# Reading an antibody interface on a DUF4224 domain-containing protein

The surface covered by this antibody Fv centered on a strand and the long loop after it, where hydrophobic side chains lay among charged ones. The target was a DUF4224 domain-containing protein.

Target sequence: MNFTITEAEVIRLTGYSRQQLRRLRQGFAQNKGGKEYVADPVLRQGIDWQRYGRAVLYNDCVIGLLMIRKDGA

Starting binder: VH: EVQLVESGGGLVQPGGSLRLSCAASGFSAYDSFNHWVRQAPGKGLEWVASIVPSRSAISYADSVKGRFTISADTSKNTAYLQMNSLRAEDTAVYYCARWKLPSPGLSPFIPPKKNEYWGQGTLVTVSS VL: DIQMTQSPSSLSASVGDRVTITCRASQSIGYILAWYQQKPGKAPKLLIYSATNLQSGVPSRFSGSRSGTDFTLTISSLQPEDFATYYCQQEKSLPYTFGQGTKVEIK

A model of the two together, with the target as the first chain:
Amino acid sequence: MNFTITEAEVIRLTGYSRQQLRRLRQGFAQNKGGKEYVADPVLRQGIDWQRYGRAVLYNDCVIGLLMIRKDGA
Amino acid sequence: EVQLVESGGGLVQPGGSLRLSCAASGFSAYDSFNHWVRQAPGKGLEWVASIVPSRSAISYADSVKGRFTISADTSKNTAYLQMNSLRAEDTAVYYCARWKLPSPGLSPFIPPKKNEYWGQGTLVTVSS
Amino acid sequence: DIQMTQSPSSLSASVGDRVTITCRASQSIGYILAWYQQKPGKAPKLLIYSATNLQSGVPSRFSGSRSGTDFTLTISSLQPEDFATYYCQQEKSLPYTFGQGTKVEIK
Repeated sequence: MNFTITEAEVIRLTGYSRQQLRRLRQGFAQNKGGKEYVADPVLRQGIDWQRYGRAVLYNDCVIGLLMIRKDGA
Repeated sequence: EVQLVESGGGLVQPGGSLRLSCAASGFSAYDSFNHWVRQAPGKGLEWVASIVPSRSAISYADSVKGRFTISADTSKNTAYLQMNSLRAEDTAVYYCARWKLPSPGLSPFIPPKKNEYWGQGTLVTVSS
Repeated sequence: DIQMTQSPSSLSASVGDRVTITCRASQSIGYILAWYQQKPGKAPKLLIYSATNLQSGVPSRFSGSRSGTDFTLTISSLQPEDFATYYCQQEKSLPYTFGQGTKVEIK
């Protein structure tokens, strides 16, 4: 597993925003009709990305994953 | 109906080997976490190993590193656990579990069902 | 590794009782926690995912909540089929560790 791609590069290549990438890494909570729903992370720590100090680096498989899914959605 | 079926358990002497299989129809190994989780008699659950074929990702618990090897044959929709150098403390029921990886879609709605399935378990007994 | 400290280890309760089981994570896991029910000789059954989401087909008497690193499974009115062992599991980072389990027994 190689975590070599910067977040800036993921943004540049895929068009995802920094906020969208954060939601994909962490999941998010959403309130609907007074009930809290939580989305699981799509990008998995230790597989798709890893934190190195203050930086987040991505596996290069993430570029293909996000471009294919965004185009097909 | 999705069903995971473990096989390959049995009685083996210390130092021996066994190969467990986890086969499924209808729920792809390729785009999933394929987990092995074990439970020693009267004890709790312990995660053992995982493979995510689409990400070429493999991980092991420290207690089994160097002795166990996880693999998958996606054409047969089957995950495997090769267990070598078995010890008495490896005695357990071994479950396979498969979790579908979430889609990176932009939908704000979260479906009410997690795509997660478990097999019924296969017993491994390591005893003289 | 993230340790999950589950309490109590066992409890006795009567049908109709409100039952509360807790797990504490040794570090932040966000909401990435599952609750399982296990009956003797059976595989674990998923009840709650992402700390608060009820799995399809699970009765609404089950609920989950989070306060920081403390997670709670609640059974609002215990039924005869709920006597089982319950486990939490953090799914944030490998290894995906389980709590030690809570056995719920008939009083």

Numbering is sequential along each chain. Binder residues are labelled heavy-chain or light-chain, and unlabelled residues belong to the target. All structures and outcomes here were model predictions, and none was tested experimentally.

Initially, the heavy chain covered Val42 and Ile47 and formed salt bridges with Asp48 and Arg69, while the light chain hydrogen-bonded to Glu36, Val38, Asp40 and Arg44. Each mutant was built on the best design so far, called the reference, and compared with it.

## The loop from Pro41 to Ile47

The first mutant combined heavy-chain p.Pro108Lys with light-chain p.Ile32Asp, p.Lys92Arg and p.Tyr96Thr. Think of this set as a large predicted downgrade to binding. No reliable pose emerged, so its new contacts were unknown. Light-chain Ile32 had packed against Pro41, and light-chain Tyr96 had hydrogen-bonded to Arg44. Aspartate may have suited the proline ring poorly, and threonine may have been too short.

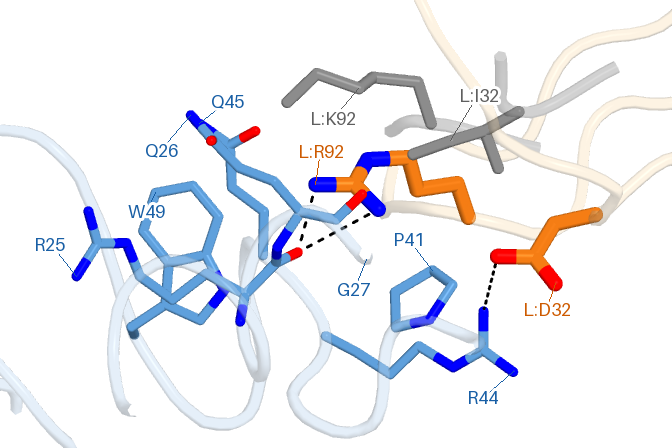
Light-chain p.Lys92Arg and p.Ile32Asp near Pro41, Arg44 and Gln45, with old side chains gray, new ones orange and target residues blue. The close-ups each come from a single predicted structure, whose polar contacts are dashed; the text follows the consensus of the predictions, so the two can differ.

Under heavy-chain p.Val52Ala and p.Ser103Glu with light-chain p.Tyr49Phe and p.Ser93Asp, predicted affinity moved sharply downward. The original residues had only grazed the target, at Ile47, Val42 and Arg69, Asp40, and Gln45 respectively. The mutant could not be placed confidently, and such faint contacts did not explain the loss.

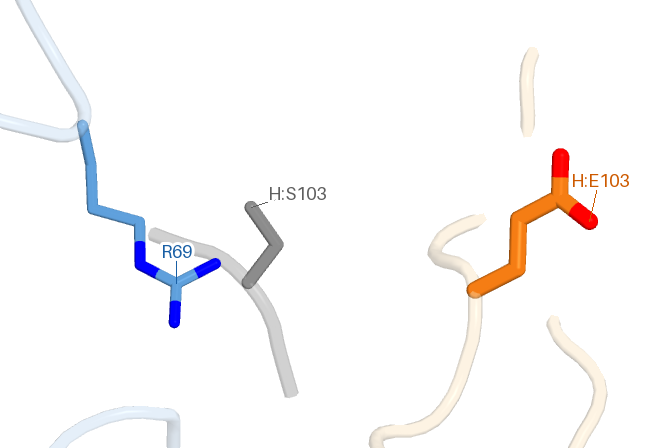
Heavy-chain p.Ser103Glu near Arg69, with the mutant laid onto the reference pose.

Heavy-chain p.Phe33Trp and p.Leu106Val, together with light-chain p.Ser93Arg and p.Tyr96Ala, severely compromised predicted affinity. Again the pose was uncertain. Heavy-chain Phe33 had rested on Arg44 and Ile47, where tryptophan may have been too bulky, and alanine could not supply the hydrogen bond from light-chain Tyr96 to Arg44.

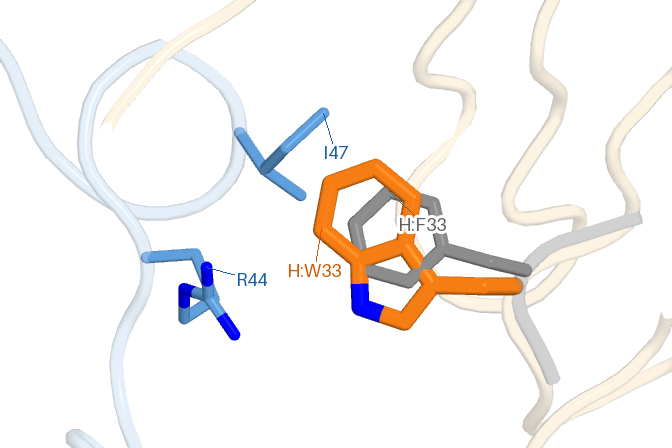
Heavy-chain p.Phe33Trp beside Arg44 and Ile47.

The computed effect of heavy-chain p.Ala57Lys, p.Pro102Val and p.Phe109Val with light-chain p.Ile32Val was a reduction in binding. The replaced residues had packed against Met1 and Ile47, Val42, Lys32, and Pro41 respectively. Without a dependable pose, one could only suspect that lysine fitted its greasy surroundings badly or that the valines covered too little.

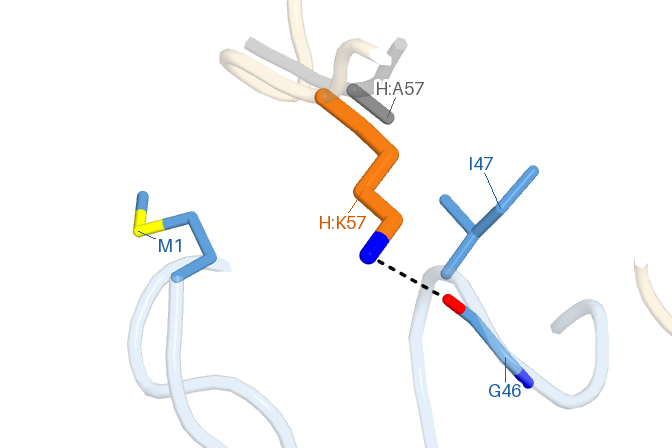
Heavy-chain p.Ala57Lys near Met1, Gly46 and Ile47.

When heavy-chain p.Ile58Val and p.Lys114Arg and light-chain p.Leu94Phe were engineered in, the target was predicted to find the binder a tighter partner. Light-chain Phe94 packed against Ile47, whereas leucine had made no lasting contact, so the ring's reach plausibly helped. Heavy-chain position 58 stayed off the target, and heavy-chain position 114 still only brushed Asp40. Elsewhere, light-chain Thr52 gained a hydrogen bond to the Glu36 backbone, while heavy-chain Ile110 left Tyr37 and Val38. This mutant became the reference.

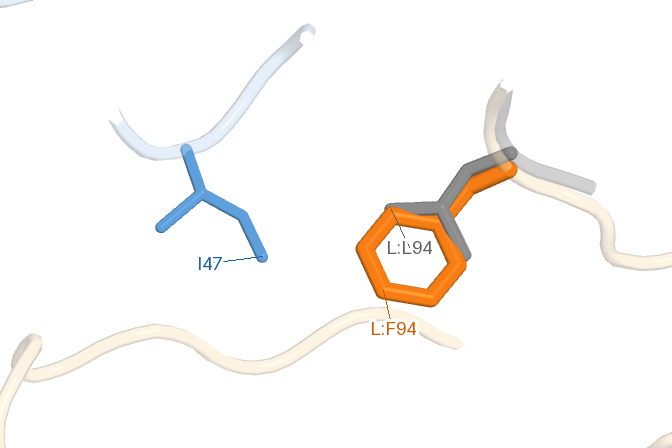
Light-chain p.Leu94Phe beside Ile47.

In terms of predicted binding, heavy-chain p.Arg55Leu and p.Lys100Trp with light-chain p.Ile32Trp made the binder far inferior to the reference. No convincing pose was found. Heavy-chain Arg55 had both packed on Ile47 and paired with Asp48, and leucine could offer no charge for that pairing. Tryptophan may also have crowded Pro41 at light-chain position 32.

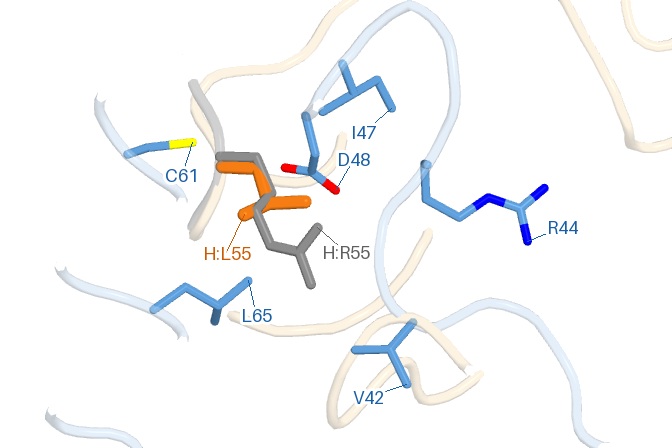
Heavy-chain p.Arg55Leu near Ile47 and Asp48, with the mutant laid onto the reference pose.

## The Tyr37 strand and the loop beyond it

Think of heavy-chain p.Phe33Leu and p.Pro111Ile with light-chain p.Ser93Asp as a predicted upgrade. Heavy-chain Ile111 packed on Tyr37 and Val38, where proline had made no stable contact. Light-chain Asp93 turned a glancing touch on Gln45 into packing and hydrogen bonds with Gln45 and Gln50, whose amides are natural donors to a carboxylate. Heavy-chain Leu33 kept Ile47 but released Arg44, while heavy-chain Val52 settled on Ile47 and light-chain Phe94 added Gly46. All three mutations were carried forward. The same aspartate had appeared in the second mutant, a reminder that a group's outcome need not describe each member.

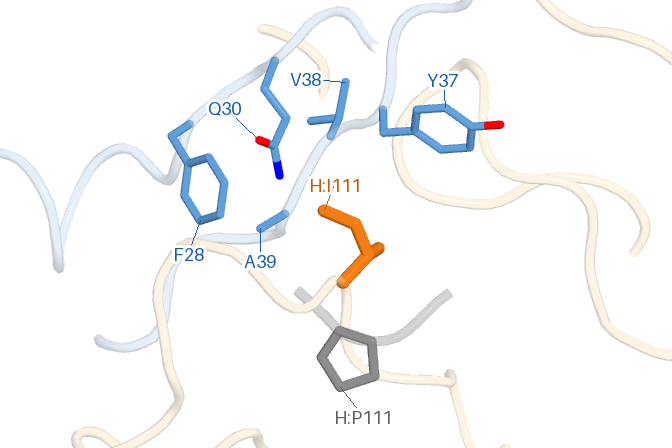
Heavy-chain p.Pro111Ile near Tyr37, Val38 and Ala39.

Under heavy-chain p.Leu33Ile and p.Ile111Tyr with light-chain p.Asn53Thr and p.Phe94Asn, modelled affinity moved downward. Heavy-chain Tyr111 lay on Ala39 instead of Tyr37 and Val38, and light-chain Thr53 lost asparagine's hydrogen bond to the Val38 backbone. Heavy-chain Ile33 only skimmed Ile47, and light-chain Asn94 left it. New packing of heavy-chain Trp99 on Arg44 apparently could not offset the thinner coverage of both patches.

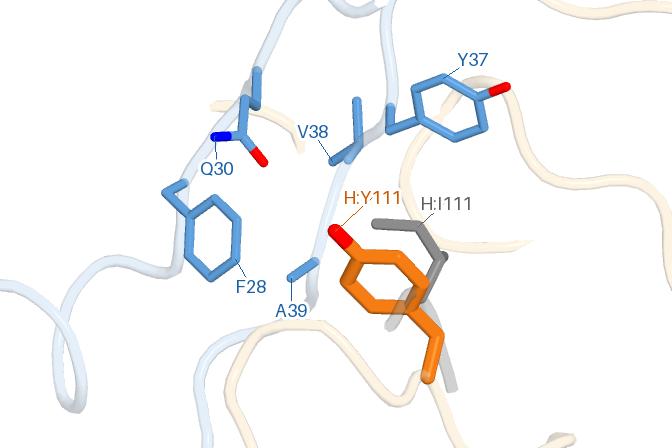
Heavy-chain p.Ile111Tyr near Tyr37, Val38 and Ala39.

Heavy-chain p.Trp99Glu and p.Ile110Glu, joined by light-chain p.Ile32Leu and p.Phe94Ile, greatly compromised computed affinity. Heavy-chain Glu99 formed a salt bridge with Arg44, which tryptophan had merely brushed, but heavy-chain Glu110 found no partner. Light-chain Leu32 retained Pro41, while light-chain Ile94 kept Gly46 and lost Ile47. Backbone hydrogen bonds from light-chain Thr52 to Glu36 and light-chain Glu91 to Arg44 also disappeared. One new ion pair seemed a poor trade for these losses.

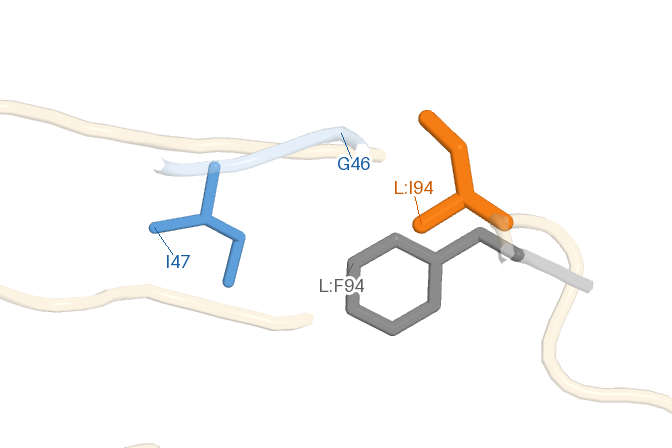
Light-chain p.Phe94Ile beside Gly46 and Ile47.

The predicted effect of heavy-chain p.Pro102Leu, p.Ser103Glu and p.Pro108Ile, judged against the reference, was about neutral. Heavy-chain Leu102 packed on Asp40 and Val42, and heavy-chain Ile108 on Phe28, where the prolines had made only light contacts. Heavy-chain Glu103 just grazed Val42, and heavy-chain Arg114 gained a salt bridge with Asp40. Why the additions brought no benefit was unclear, though removing two prolines may have loosened CDR-H3. The reference stayed.

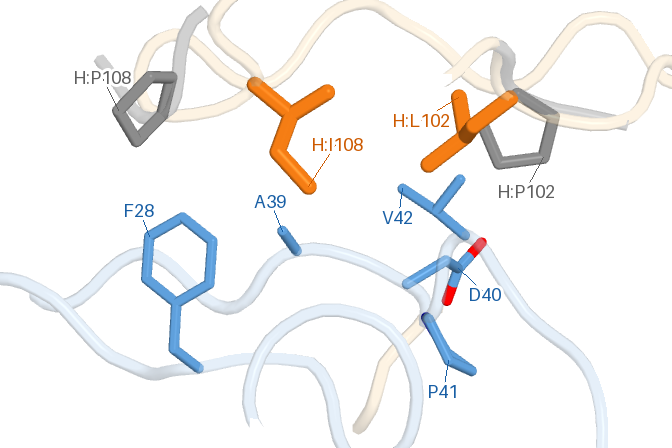
Heavy-chain p.Pro108Ile and p.Pro102Leu near Phe28, Asp40 and Val42.

With heavy-chain p.Ser56His and p.Pro112Leu and light-chain p.Phe94Ile built in, the target was expected to find the binder a looser partner. Heavy-chain His56 gained only a faint touch on Met1, and heavy-chain Leu112 lost proline's slight contact with Ala39. Light-chain Ile94 scarcely reached Ile47, while heavy-chain Leu33 slipped off Ile47 and heavy-chain Ile111 off Val38. As before, the shorter isoleucine seemed unable to stand in for the aromatic ring.

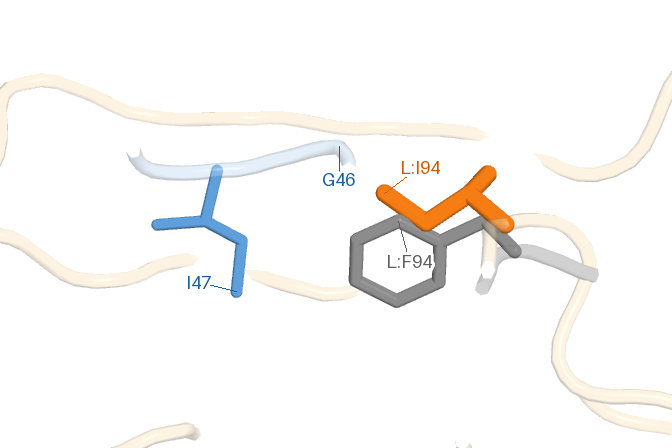
Light-chain p.Phe94Ile near Gly46 and Ile47.

## The light-chain edge, from Gln26 to Pro41

For binding, heavy-chain p.Ser56Leu and p.Leu101Ile with light-chain p.Ile32Tyr made the binder far inferior to the reference in the model. Light-chain Tyr32 kept Pro41, packed on Gln26 and hydrogen-bonded to the Arg25 and Gln26 backbone. However, heavy-chain Ile101 lost leucine's packing on Arg44, and heavy-chain Leu56 hardly met Met1. Heavy-chain Arg114 paired with Asp40 but also approached the like-charged Arg44. These changes did not fully account for so large a drop.

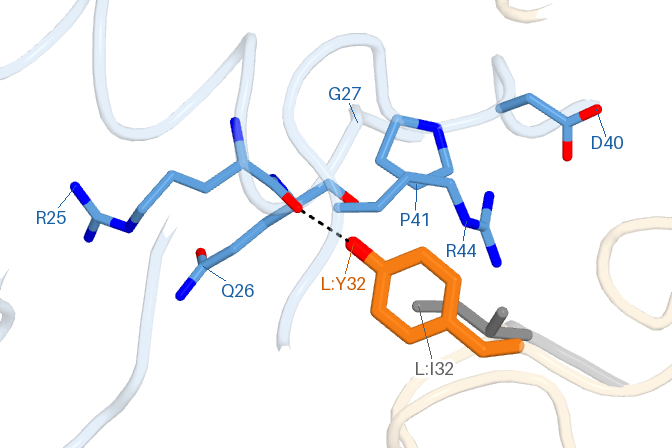
Light-chain p.Ile32Tyr near Arg25, Gln26 and Pro41.

Think of heavy-chain p.Pro102Leu and p.Phe109Tyr with light-chain p.Gly30Asn and p.Thr52Ile as an upgrade to predicted binding. Light-chain Ile52 exchanged threonine's hydrogen bond to the Glu36 backbone for packing along Glu36, Tyr37 and Val38, and heavy-chain Leu102 again covered Asp40 and Val42. Heavy-chain Tyr109 and light-chain Asn30 only brushed Gln30 and Gln26, respectively. Broader nonpolar coverage was a plausible cause, although no mutation was tested alone and heavy-chain Leu101 lost its packing on Arg44. All four entered the reference.

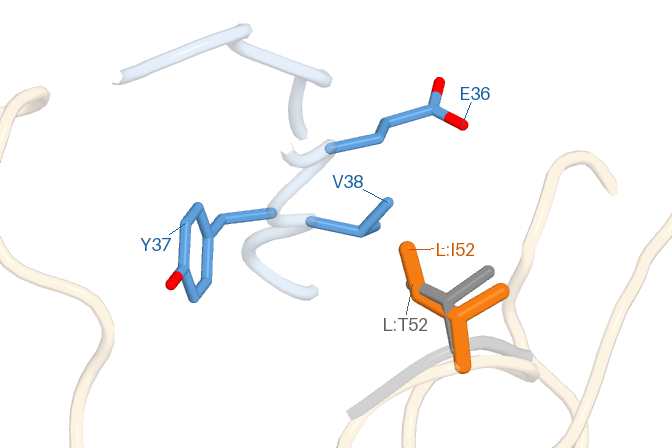
Light-chain p.Thr52Ile along Glu36, Tyr37 and Val38.

## Asp48 and the neighboring helix

Under heavy-chain p.Ser54Val, p.Arg55His and p.Ser56Val with light-chain p.Lys92Leu, expected affinity moved steeply downward. Heavy-chain Arg55 had packed on Ile47 and Cys61, formed a salt bridge with Asp48 and made a backbone hydrogen bond with Asn59. Histidine, shorter and mostly uncharged, kept only Ile47 and a hydrogen bond to Asp48. Light-chain Leu92 lost lysine's hydrogen bond to Gln45, and neither valine added firm contact. As with the earlier leucine, arginine's length and charge appeared hard to replace.

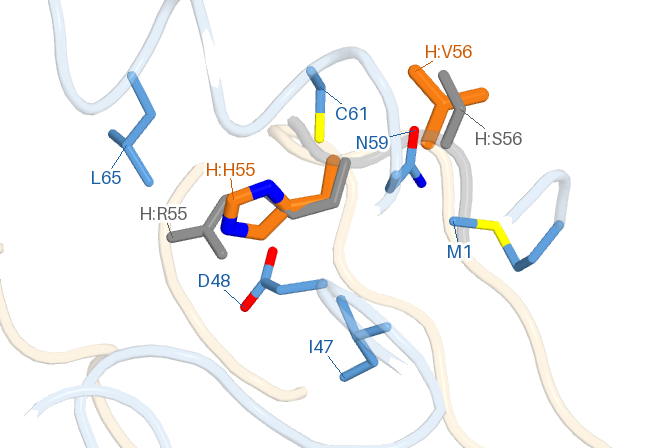
Heavy-chain p.Arg55His and p.Ser56Val near Met1, Ile47, Asp48 and Cys61.

Heavy-chain p.Ser103Asn and p.Gly105Asp, combined with light-chain p.Asn53Asp, compromised predicted affinity. Heavy-chain Asn103 and Asp105 gained packing on Arg69 and Ala73 respectively, and light-chain Asp53 kept the Val38 backbone hydrogen bond while adding Tyr37. Heavy-chain Pro108, however, left Phe28. The contacts offered little explanation, although extra negative charge near a strand flanked by Glu36 and Asp40 may have been costly.

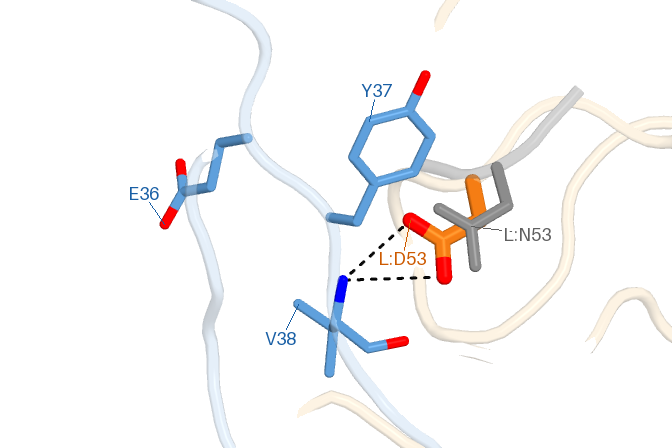
Light-chain p.Asn53Asp beside Glu36, Tyr37 and Val38.

The effect of heavy-chain p.Leu101Met, p.Gly105Pro and p.Pro108Gly on modelled binding was roughly neutral. Heavy-chain Met101 packed on Arg44, which leucine had only grazed, and heavy-chain Pro105 lightly touched Leu24 and Arg69. Heavy-chain Leu106 gained Arg69, but heavy-chain Gly108 gave up Phe28. Gains and losses may have cancelled, and the reference was kept.

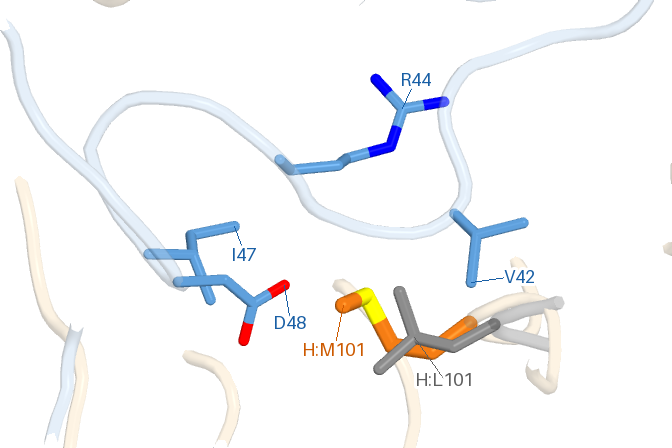
Heavy-chain p.Leu101Met near Val42, Arg44 and Ile47.

## The whole interface

The best design was the thirteenth mutant. It carried heavy-chain p.Phe33Leu, p.Ile58Val, p.Pro102Leu, p.Phe109Tyr, p.Pro111Ile and p.Lys114Arg, plus light-chain p.Gly30Asn, p.Thr52Ile, p.Ser93Asp and p.Leu94Phe. It was predicted to bind far better than the starting binder, with moderate confidence in the interface.

Final binder: VH: EVQLVESGGGLVQPGGSLRLSCAASGFSAYDSLNHWVRQAPGKGLEWVASIVPSRSAVSYADSVKGRFTISADTSKNTAYLQMNSLRAEDTAVYYCARWKLLSPGLSPYIIPKRNEYWGQGTLVTVSS VL: DIQMTQSPSSLSASVGDRVTITCRASQSINYILAWYQQKPGKAPKLLIYSAINLQSGVPSRFSGSRSGTDFTLTISSLQPEDFATYYCQQEKDFPYTFGQGTKVEIK

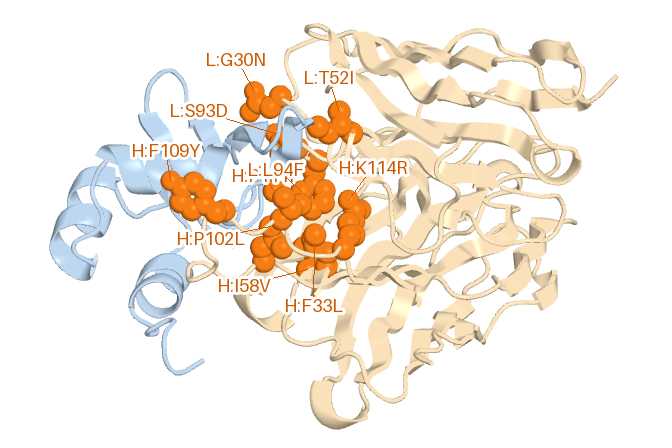
The final complex, with the target pale blue, the binder pale orange and side chains that differ from the start as orange spheres.

The predictions favored nonpolar coverage of three patches. Ile47 was enclosed by heavy-chain Leu33, Val52 and Ala57 and the ring of light-chain Phe94. The strand from Glu36 to Val38 suited heavy-chain Ile111 and light-chain Tyr31 and Ile52. Pro41 and Val42 were covered by light-chain Ile32 and heavy-chain Leu102 and Pro104.

Around these patches, the predictions favored polar side chains with enough reach: heavy-chain Arg55 for Asp48, light-chain Tyr96 for Arg44, light-chain Lys92 and Asp93 for Gln45, light-chain Ser50 for Asp40, and light-chain Asn53 for the Val38 backbone.

Replacing heavy-chain Arg55 or light-chain Ile32, Phe94 or Tyr96 always accompanied weaker predicted binding, though always alongside other mutations. The predictions therefore favored keeping those side chains, and avoiding new peripheral contacts or ion pairs that came at the expense of the hydrophobic patches.